Changes to a minibinder against a GP-PDE domain-containing protein

The target was a GP-PDE domain-containing protein from the Terrabacteria group, possibly a single domain of it. Its site was a mostly helical surface where hydrophobic side chains lay beside polar and acidic ones.

Target sequence: MPQVIGHRGAAGTHPENTMVSFRRAFELGVDGIEFDVHRTADGHLVVIHDPAVDRTTDGSGLVMAMTLEQIRALDAGSWKDPRFAGERVPTLQELVRATPPGVRLYLELKAGSVHYPGIEQELVDLLKAEGVLDRTQVSSFDHRALVKLKEICPELPLGMLTSSNLVDPVGMAKAIGCEAIHPAWPWVTPEYVEAAHAAGLKVNCWTVNDPLAIALMQNAGVDGIMTDYPERLRNG

Starting binder sequence: MTERQKNSIEIMRKVLEQAEEDFTPENVALLRPVVVNFAYLFGVDLADKGLDNLDDKEFVKTAKEFFEEVVKEEGV

Backbone model:
């Protein structure tokens, strides 16, 4: 059975990338949580998907142009449902410290090679300081950031994110030194998984929400499923 | 048949039935990767079954014919 990975927590029912969403995922017994990291203007790593705060908070503007204080003042819950009013954008440190020891961290690093000079080292330093390096996998669509992470910290497990139906996903992942490929689920077949496994690579697909798509990915033999609805993998 | 082949028949049956009963772009979009996975597990090239380059309506029809052939051949 594949690992159950809560996408931005339990984002189908709770506001994505908030502590209440992650706590719900923990209650549902996930094997891991997936979440997204940006950096504030004053250098803090924060948990939010979009480069702008507009979609998932009551504010507006780019995360990279706002201080932590400005980010922490925003309501990150009401956009989903008024009952979540008062939820905040978490810091990475806050999330890591709140994550139970048996739950893996699947961290997506955003645009490090372009928008956030030095973020790769800052991330590694934080993960080491918090003692969670050995239970964290870092993924990115910015494959150049993954190359840099591999140079900085060769022992850090990496996942190669892709939304493209790549001609040679195995070769690309191996060239970077990733342990896993993180493809969009419609591209994943048993052949895809078999080729990855033959090369010693895991396959963690995203974002799989439809119960029949979940069954398809389970049958394809993927190693992990990133889903907004972790409860759907518990019922078969 | 292998367990994965048996599971693939069940998934294909459900998704195909859904696309026939409720013909929407979303349901056909789900059916397309299901057919790819199913064909692989039974050793079938989609081009040989005419399942490449079809519009949604022709795809559902042809996928149903392909599915019924496999079910008949396997005795299920």
């Amino acid at each position: 059975m594949p690992q159950v990975i809560g996408h931005r927590g339990a984002a189908g029912t709770h506001p994505e990338n908030t502590m209440v969403s992650f706590r719900r995922a923990f209650e549902l017994g996930v094997d891991g949580i997936e979440f997204d990291v940006h950096r504030t203007a004053d250098g803090h790593l924060v948990v939010i998907h979009d480069p702008a705060v507009d979609r998932t908070t009551d504010g507006s503007g780019l995360v990279m142009a706002m201080t932590l204080e400005q980010i922490r003042a925003l309501d990150a819950g009401s956009w989903k449902d008024p009952r979540f009013a008062g939820e905040r954008v978490p810091t990475l440190q806050e999330l890591v410290r709140a994550t139970p020891p048996g739950v893996r961290l699947y961290l997506e690093l955003k645009a490090g090679s372009v928008h956030y000079p030095g973020i790769e080292q800052e991330l590694v330093d934080l993960l080491k300081a918090e003692g969670v390096l050995d239970r964290t996998q870092v993924s990115s669509f910015d494959h150049r950031a993954l190359v840099k992470l591999k140079e900085i910290c060769p022992e850090l497990p990496l996942g190669m994110l892709t939304s493209s139906n790549l001609v040679d996903p195995v070769g690309m992942a191996k060239a970077i030194g990733c342990e896993a490929i993180h493809p969009a689920w419609p591209w994943v077949t048993p052949e895809y998984v078999e080729a990855a496994h033959a090369a010693g690579l895991k396959v963690n697909c995203w974002t799989v929400n439809d119960p029949l798509a979940i069954a398809l990915m389970q049958n394809a033999g993927v190693d992990g499923i990133m889903t907004d609805y972790p409860e759907r993998l518990r019922n078969g | 048949m292998t367990e994965r082949q048996k599971n693939s028949i069940e998934i294909m049956r459900k998704v195909l039935e859904q696309a026939e009963e409720d013909f929407t772009p979303e349901n056909v979009a789900l059916l397309r990767p299901v057919v790819v996975n199913f064909a692989y597990l039974f050793g079938v090239d989609l081009a040989d079954k005419g399942l490449d380059n079809l519009d949604d309506k022709e795809f559902v029809k042809t996928a149903k014919e392909f599915f019924e052939e496999v079910v008949k051949e396997e005795g299920v």

All structures and effects on binding came from computational prediction, not laboratory measurement.

Positions up to 76 belong to the binder, and higher numbers to the target. Initially, the binder's first helix lay against target Leu212, Ala215, Leu216 and Asn219, while its second ran from Trp185 and Ala213 across to Pro190 and Glu194.

1. With Arg4 to Gln and Asn37 to His, the binder was predicted to bind more tightly than the start. In the first helix, Gln4 kept backbone hydrogen bonding with target Asn219 but gave up arginine's salt bridge to Glu194 and bond to Ala220. In the second, His37, like asparagine, bonded to the Val188 backbone and touched Thr189, Pro190 and Leu216. Its ring may have filled that space better, although neither change was tested alone. This became the working design.

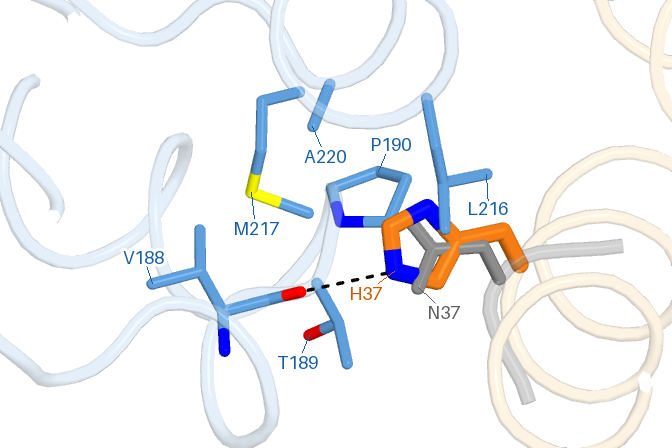
Asn37 to His, with the old side chain gray, the new one orange, and target residues including Val188, Pro190 and Leu216 blue. In every panel, a dashed line is a polar contact in that particular model; the text counts only contacts that most of the models share.

2. Glu3 to Met with Leu30 to Val scored far below the working design. Position 3 only grazed target Asn219 either way. In the second helix, Leu30 had rested against Leu212 and Ala213, whereas the shorter valine reached only Leu212. The Ile11 contact with Asn219 and the Lys14 contact with Leu212 also disappeared, suggesting a wider loosening.

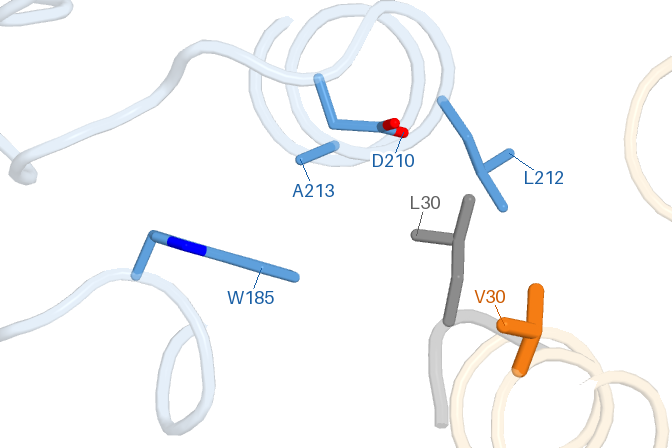
Leu30 to Val beside target Leu212 and Ala213.

3. Lys14 to Ser and Leu41 to Phe were together expected to hurt greatly. Lys14 had leaned on target Leu212, and Leu41 on Pro190, but the variant could not be placed reliably. Serine may have been too short or phenylalanine too bulky.

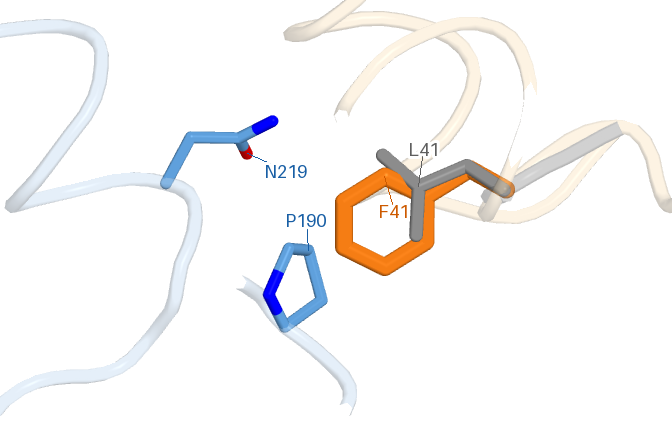
Leu41 to Phe, overlaid on the earlier pose, near target Pro190 and Asn219.

4. A variant carrying Ser8 to Thr and Val15 to Leu, both in the first helix, was predicted to bind much more weakly. Thr8 gained a hydrogen bond to target Asn219, and Leu15 still met Leu212. However, Leu30 exchanged Leu212 and Ala213 for Asp210, Ile11 lost Asn219, and Pro33 picked up Pro186. The larger leucine may have displaced neighbouring hydrophobic contacts.

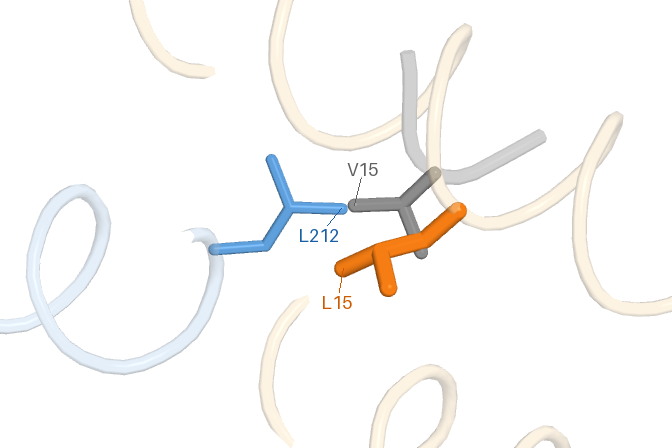
Val15 to Leu next to target Leu212.

5. Gln4 to Thr with Tyr40 to His scored below the working design. Thr4 retained only a backbone hydrogen bond with target Asn219. In the second helix, His40 still touched Pro190 and Glu191 but lacked tyrosine's contact and hydrogen bond with Glu194. Reduced reach at either position could explain the decline.

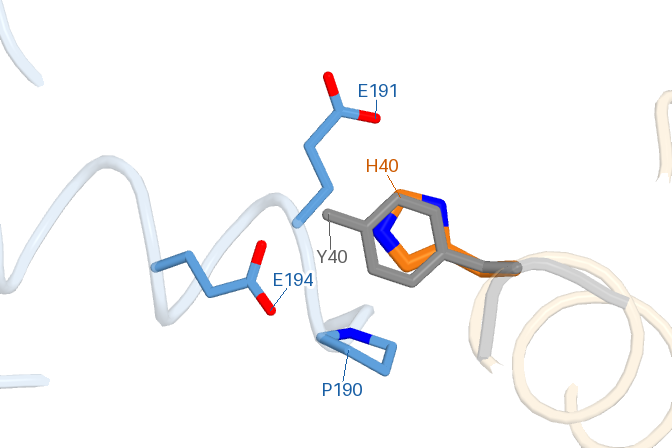
Tyr40 to His with target Pro190, Glu191 and Glu194.

6. Pairing Tyr40 to His with Leu41 to Lys was expected to hurt severely. Both original residues had covered target Pro190, and no dependable arrangement emerged for the variant. Since His40 had been compatible with a defined interface in variant 5, a charged lysine against the nonpolar proline ring plausibly added to the damage.

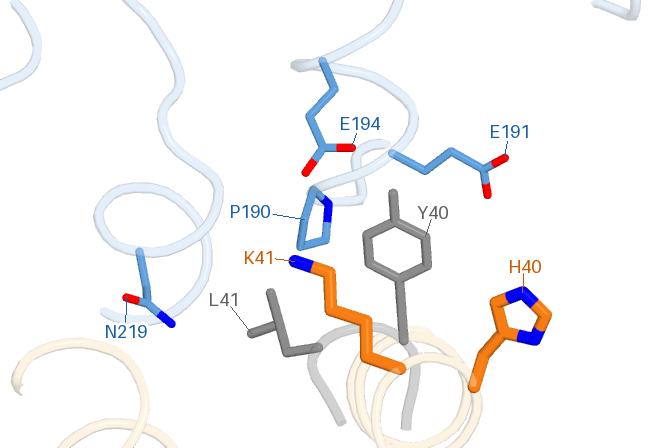
Leu41 to Lys and Tyr40 to His, overlaid on the earlier pose, near target Pro190, Glu191 and Glu194.

7. Gln18 to Arg with Phe66 to Leu scored above the working design. In the first helix, Gln18 had only brushed target Leu212; arginine lay against it and formed a salt bridge with Asp210. A long carbon chain ending in a positive charge suits such adjacent hydrophobic and acidic residues. Position 66, in the third helix, had no persistent target contact before or after, so the contacts pointed to Arg18, though its effect was not isolated. Both changes joined the working design.

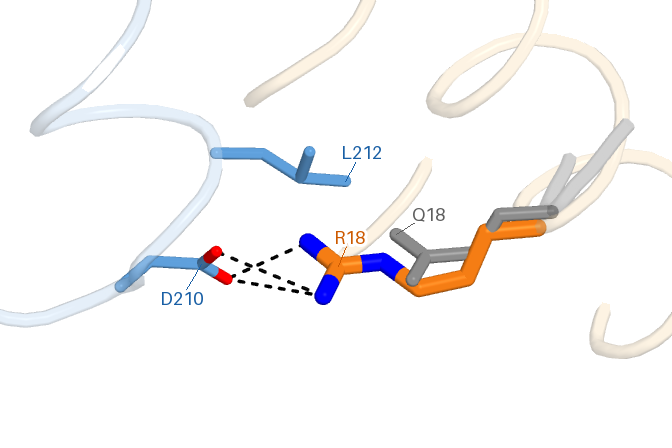
Gln18 to Arg beside target Asp210 and Leu212.

8. After Ile11 to Val and Leu30 to Asp, the binder was predicted to bind far more weakly than the updated working design. Ile11 had spanned target Ala215, Leu216 and Asn219, and Leu30 had sat among Trp185, Leu212 and Ala213. The variant's placement was uncertain, but aspartate would probably be unwelcome in a hydrophobic patch near acidic Asp210.

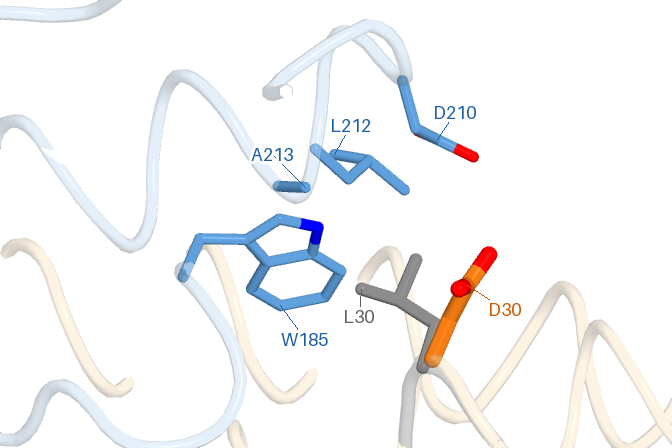
Leu30 to Asp, overlaid on the earlier pose, among target Trp185, Asp210, Leu212 and Ala213.

9. Val34 to Ile and Leu41 to Thr, both in the second helix, scored far below the working design. Ile34 kept valine's contact with target Leu216, but Thr41 no longer held Pro190. Tyr40 packing against Glu194 and Ile11 packing against Asn219 were also lost. New contacts elsewhere, including Gln4 with Pro190, suggested a shifted fit, caused perhaps by added bulk at 34 or lost hydrophobic surface at 41.

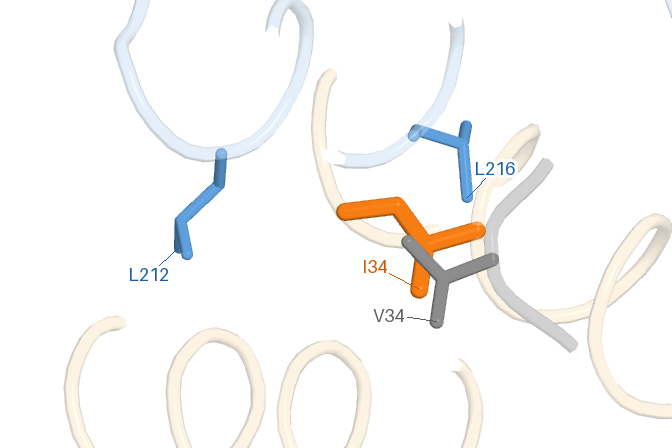
Val34 to Ile near target Leu212 and Leu216.

10. Ser8 to His with Ile11 to Val was expected to hurt. His8, like serine, made only glancing contact. Val11 kept target Ala215 but lost Leu216 and Asn219, suggesting that isoleucine's extra carbon helped the first helix reach across this surface.

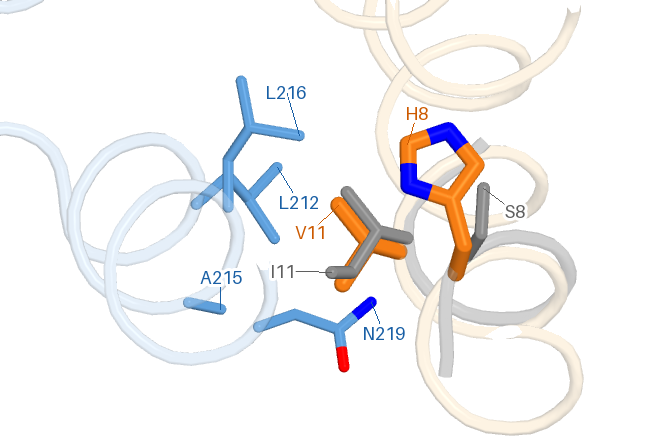
Ile11 to Val and Ser8 to His facing target Ala215, Leu216 and Asn219.

11. The variant with Gln4 to Arg and Asn7 to Glu was predicted to bind much more weakly. Arg4 regained its bond to the target Ala220 backbone, but not its original salt bridge. Glu7 still hydrogen-bonded to Asn219 without nestling against it, and His37 moved from Val188 and Thr189 toward Asn219 and Ala220. This rearrangement may have been costly, but it could not be assigned to either change.

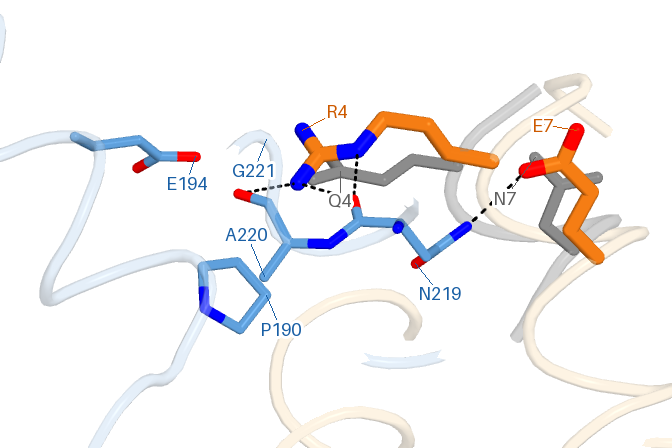
Gln4 to Arg and Asn7 to Glu near target Glu194, Asn219 and Ala220.

12. Lys14 to Glu with Leu30 to Arg scored far below the working design. Glu14 lost lysine's contact with target Leu212. Arg30 kept Leu212 and formed a salt bridge with Asp210, but left Trp185 and Ala213. Meanwhile, Arg18 lost its own bridge to Asp210, and Ile11 lost Leu216 and Asn219. The new charge pair apparently just replaced an existing one, at the expense of hydrophobic packing.

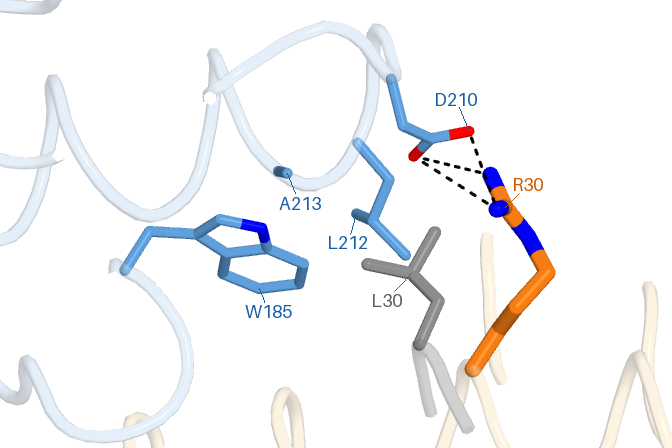
Leu30 to Arg among target Trp185, Asp210, Leu212 and Ala213.

13. Asn7 to Thr and Val36 to Thr scored about level with the working design and were not kept. Thr7 touched target Asn219 without asparagine's hydrogen bond, and Ile11 lost its Asn219 contact. Position 36 remained at the fringe, near Thr189. Neither lost interaction therefore seemed essential here.

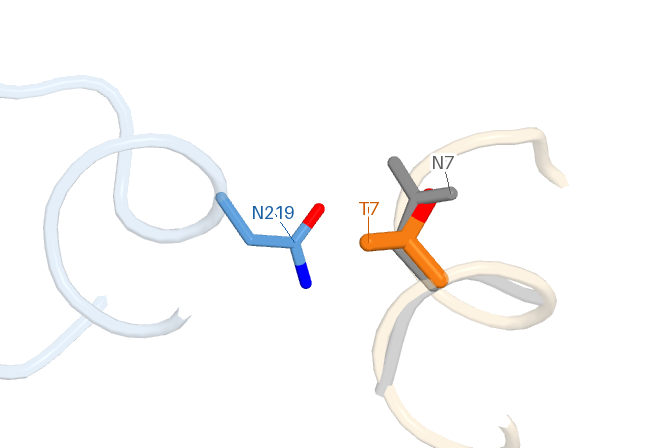
Asn7 to Thr beside target Asn219.

14. Together, Leu30 to Asn and Val34 to Leu were expected to hurt greatly. The original pair had covered target Trp185, Leu212, Ala213 and Leu216, and the variant yielded no trustworthy binding geometry. A polar amide on this hydrophobic surface, crowding by the larger leucine, or both may have been responsible.

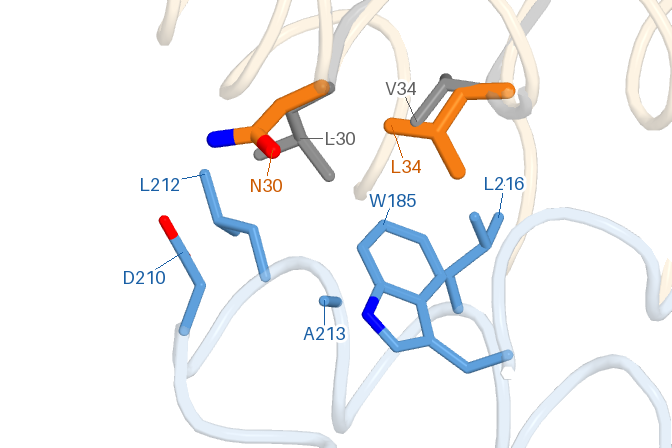
Leu30 to Asn and Val34 to Leu, overlaid on the earlier pose, near target Trp185, Leu212 and Leu216.

15. With Arg18 to Lys and Tyr40 to Gly, the binder was predicted to bind more weakly. Lys18 preserved the salt bridge to target Asp210 but not the Leu212 contact. Glycine removed tyrosine's interactions with Pro190, Glu191 and Glu194 and may also have destabilized the helix. His37 again shifted toward Asn219 and Ala220, and Leu30 lost Trp185.

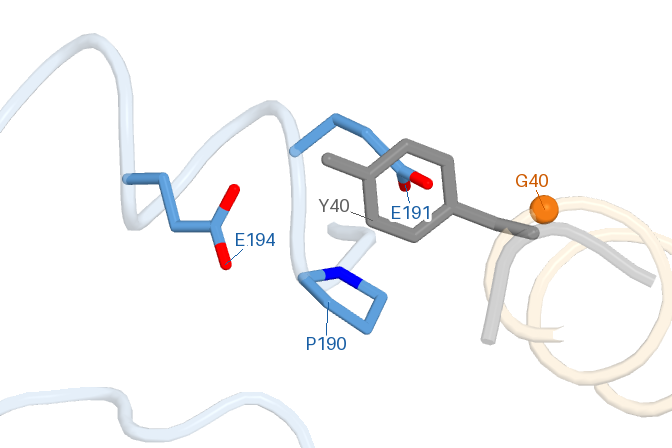
Tyr40 to Gly with target Pro190, Glu191 and Glu194.

16. Val15 to Pro with His37 to Val scored far below the working design. Val15 had touched target Leu212 and His37 had bonded to the Val188 backbone, but the new contacts could not be established. Proline tends to disrupt helices, and a valine side chain cannot hydrogen-bond, so either change could have undermined the interface.

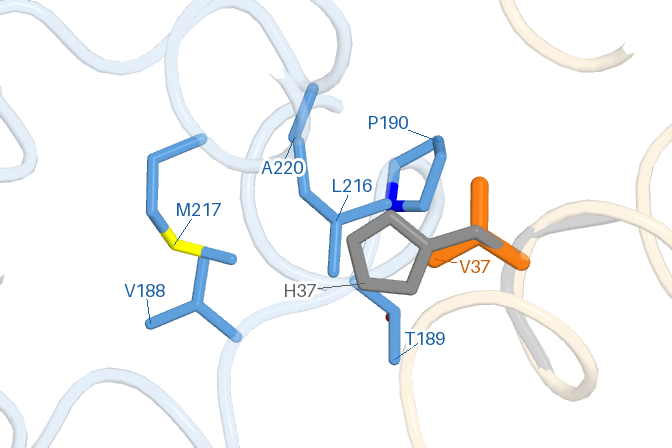
His37 to Val, overlaid on the earlier pose, near target Val188, Pro190 and Leu216.

The best design overall was variant 7, carrying Arg4 to Gln, Gln18 to Arg, Asn37 to His and Phe66 to Leu. It scored far above the start, and its interface was modelled with confidence.

Final binder sequence: MTEQQKNSIEIMRKVLERAEEDFTPENVALLRPVVVHFAYLFGVDLADKGLDNLDDKEFVKTAKELFEEVVKEEGV

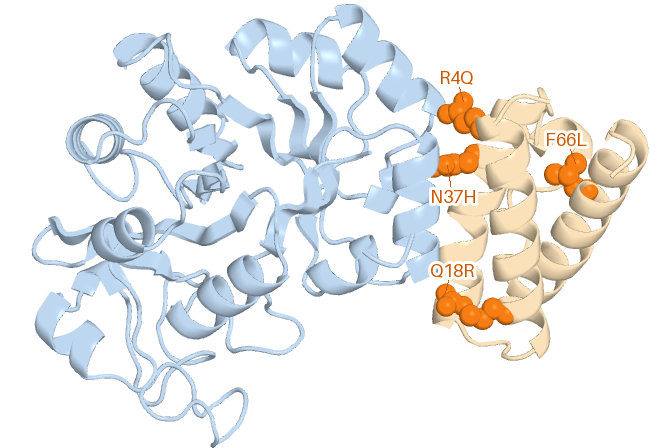
The final complex, with the target pale blue, the binder pale orange and side chains that differ from the start as orange spheres.

For this target, the predictions favored a closely fitted hydrophobic centre: binder Ile11, Val15, Leu30 and Val34 over the patch around target Leu212 and Leu216, Pro33 against Trp185, and Leu41 against Pro190. Around it, they favored long, positively charged side chains at 14 and 18, with Arg18 reaching Asp210, a hydrogen-bonding histidine at 37 for the Val188 backbone, and tyrosine at 40 for Glu194. Neutral polar residues at 4 and 7 suited Asn219. Because changes came in pairs, these individual preferences remained inferences. The predictions argued against polar or charged residues at 30 and 41, shorter side chains at 11, 30 and 40, extra bulk at 15, 34 and 41, acidic residues at 7 and 14, and proline within the first helix.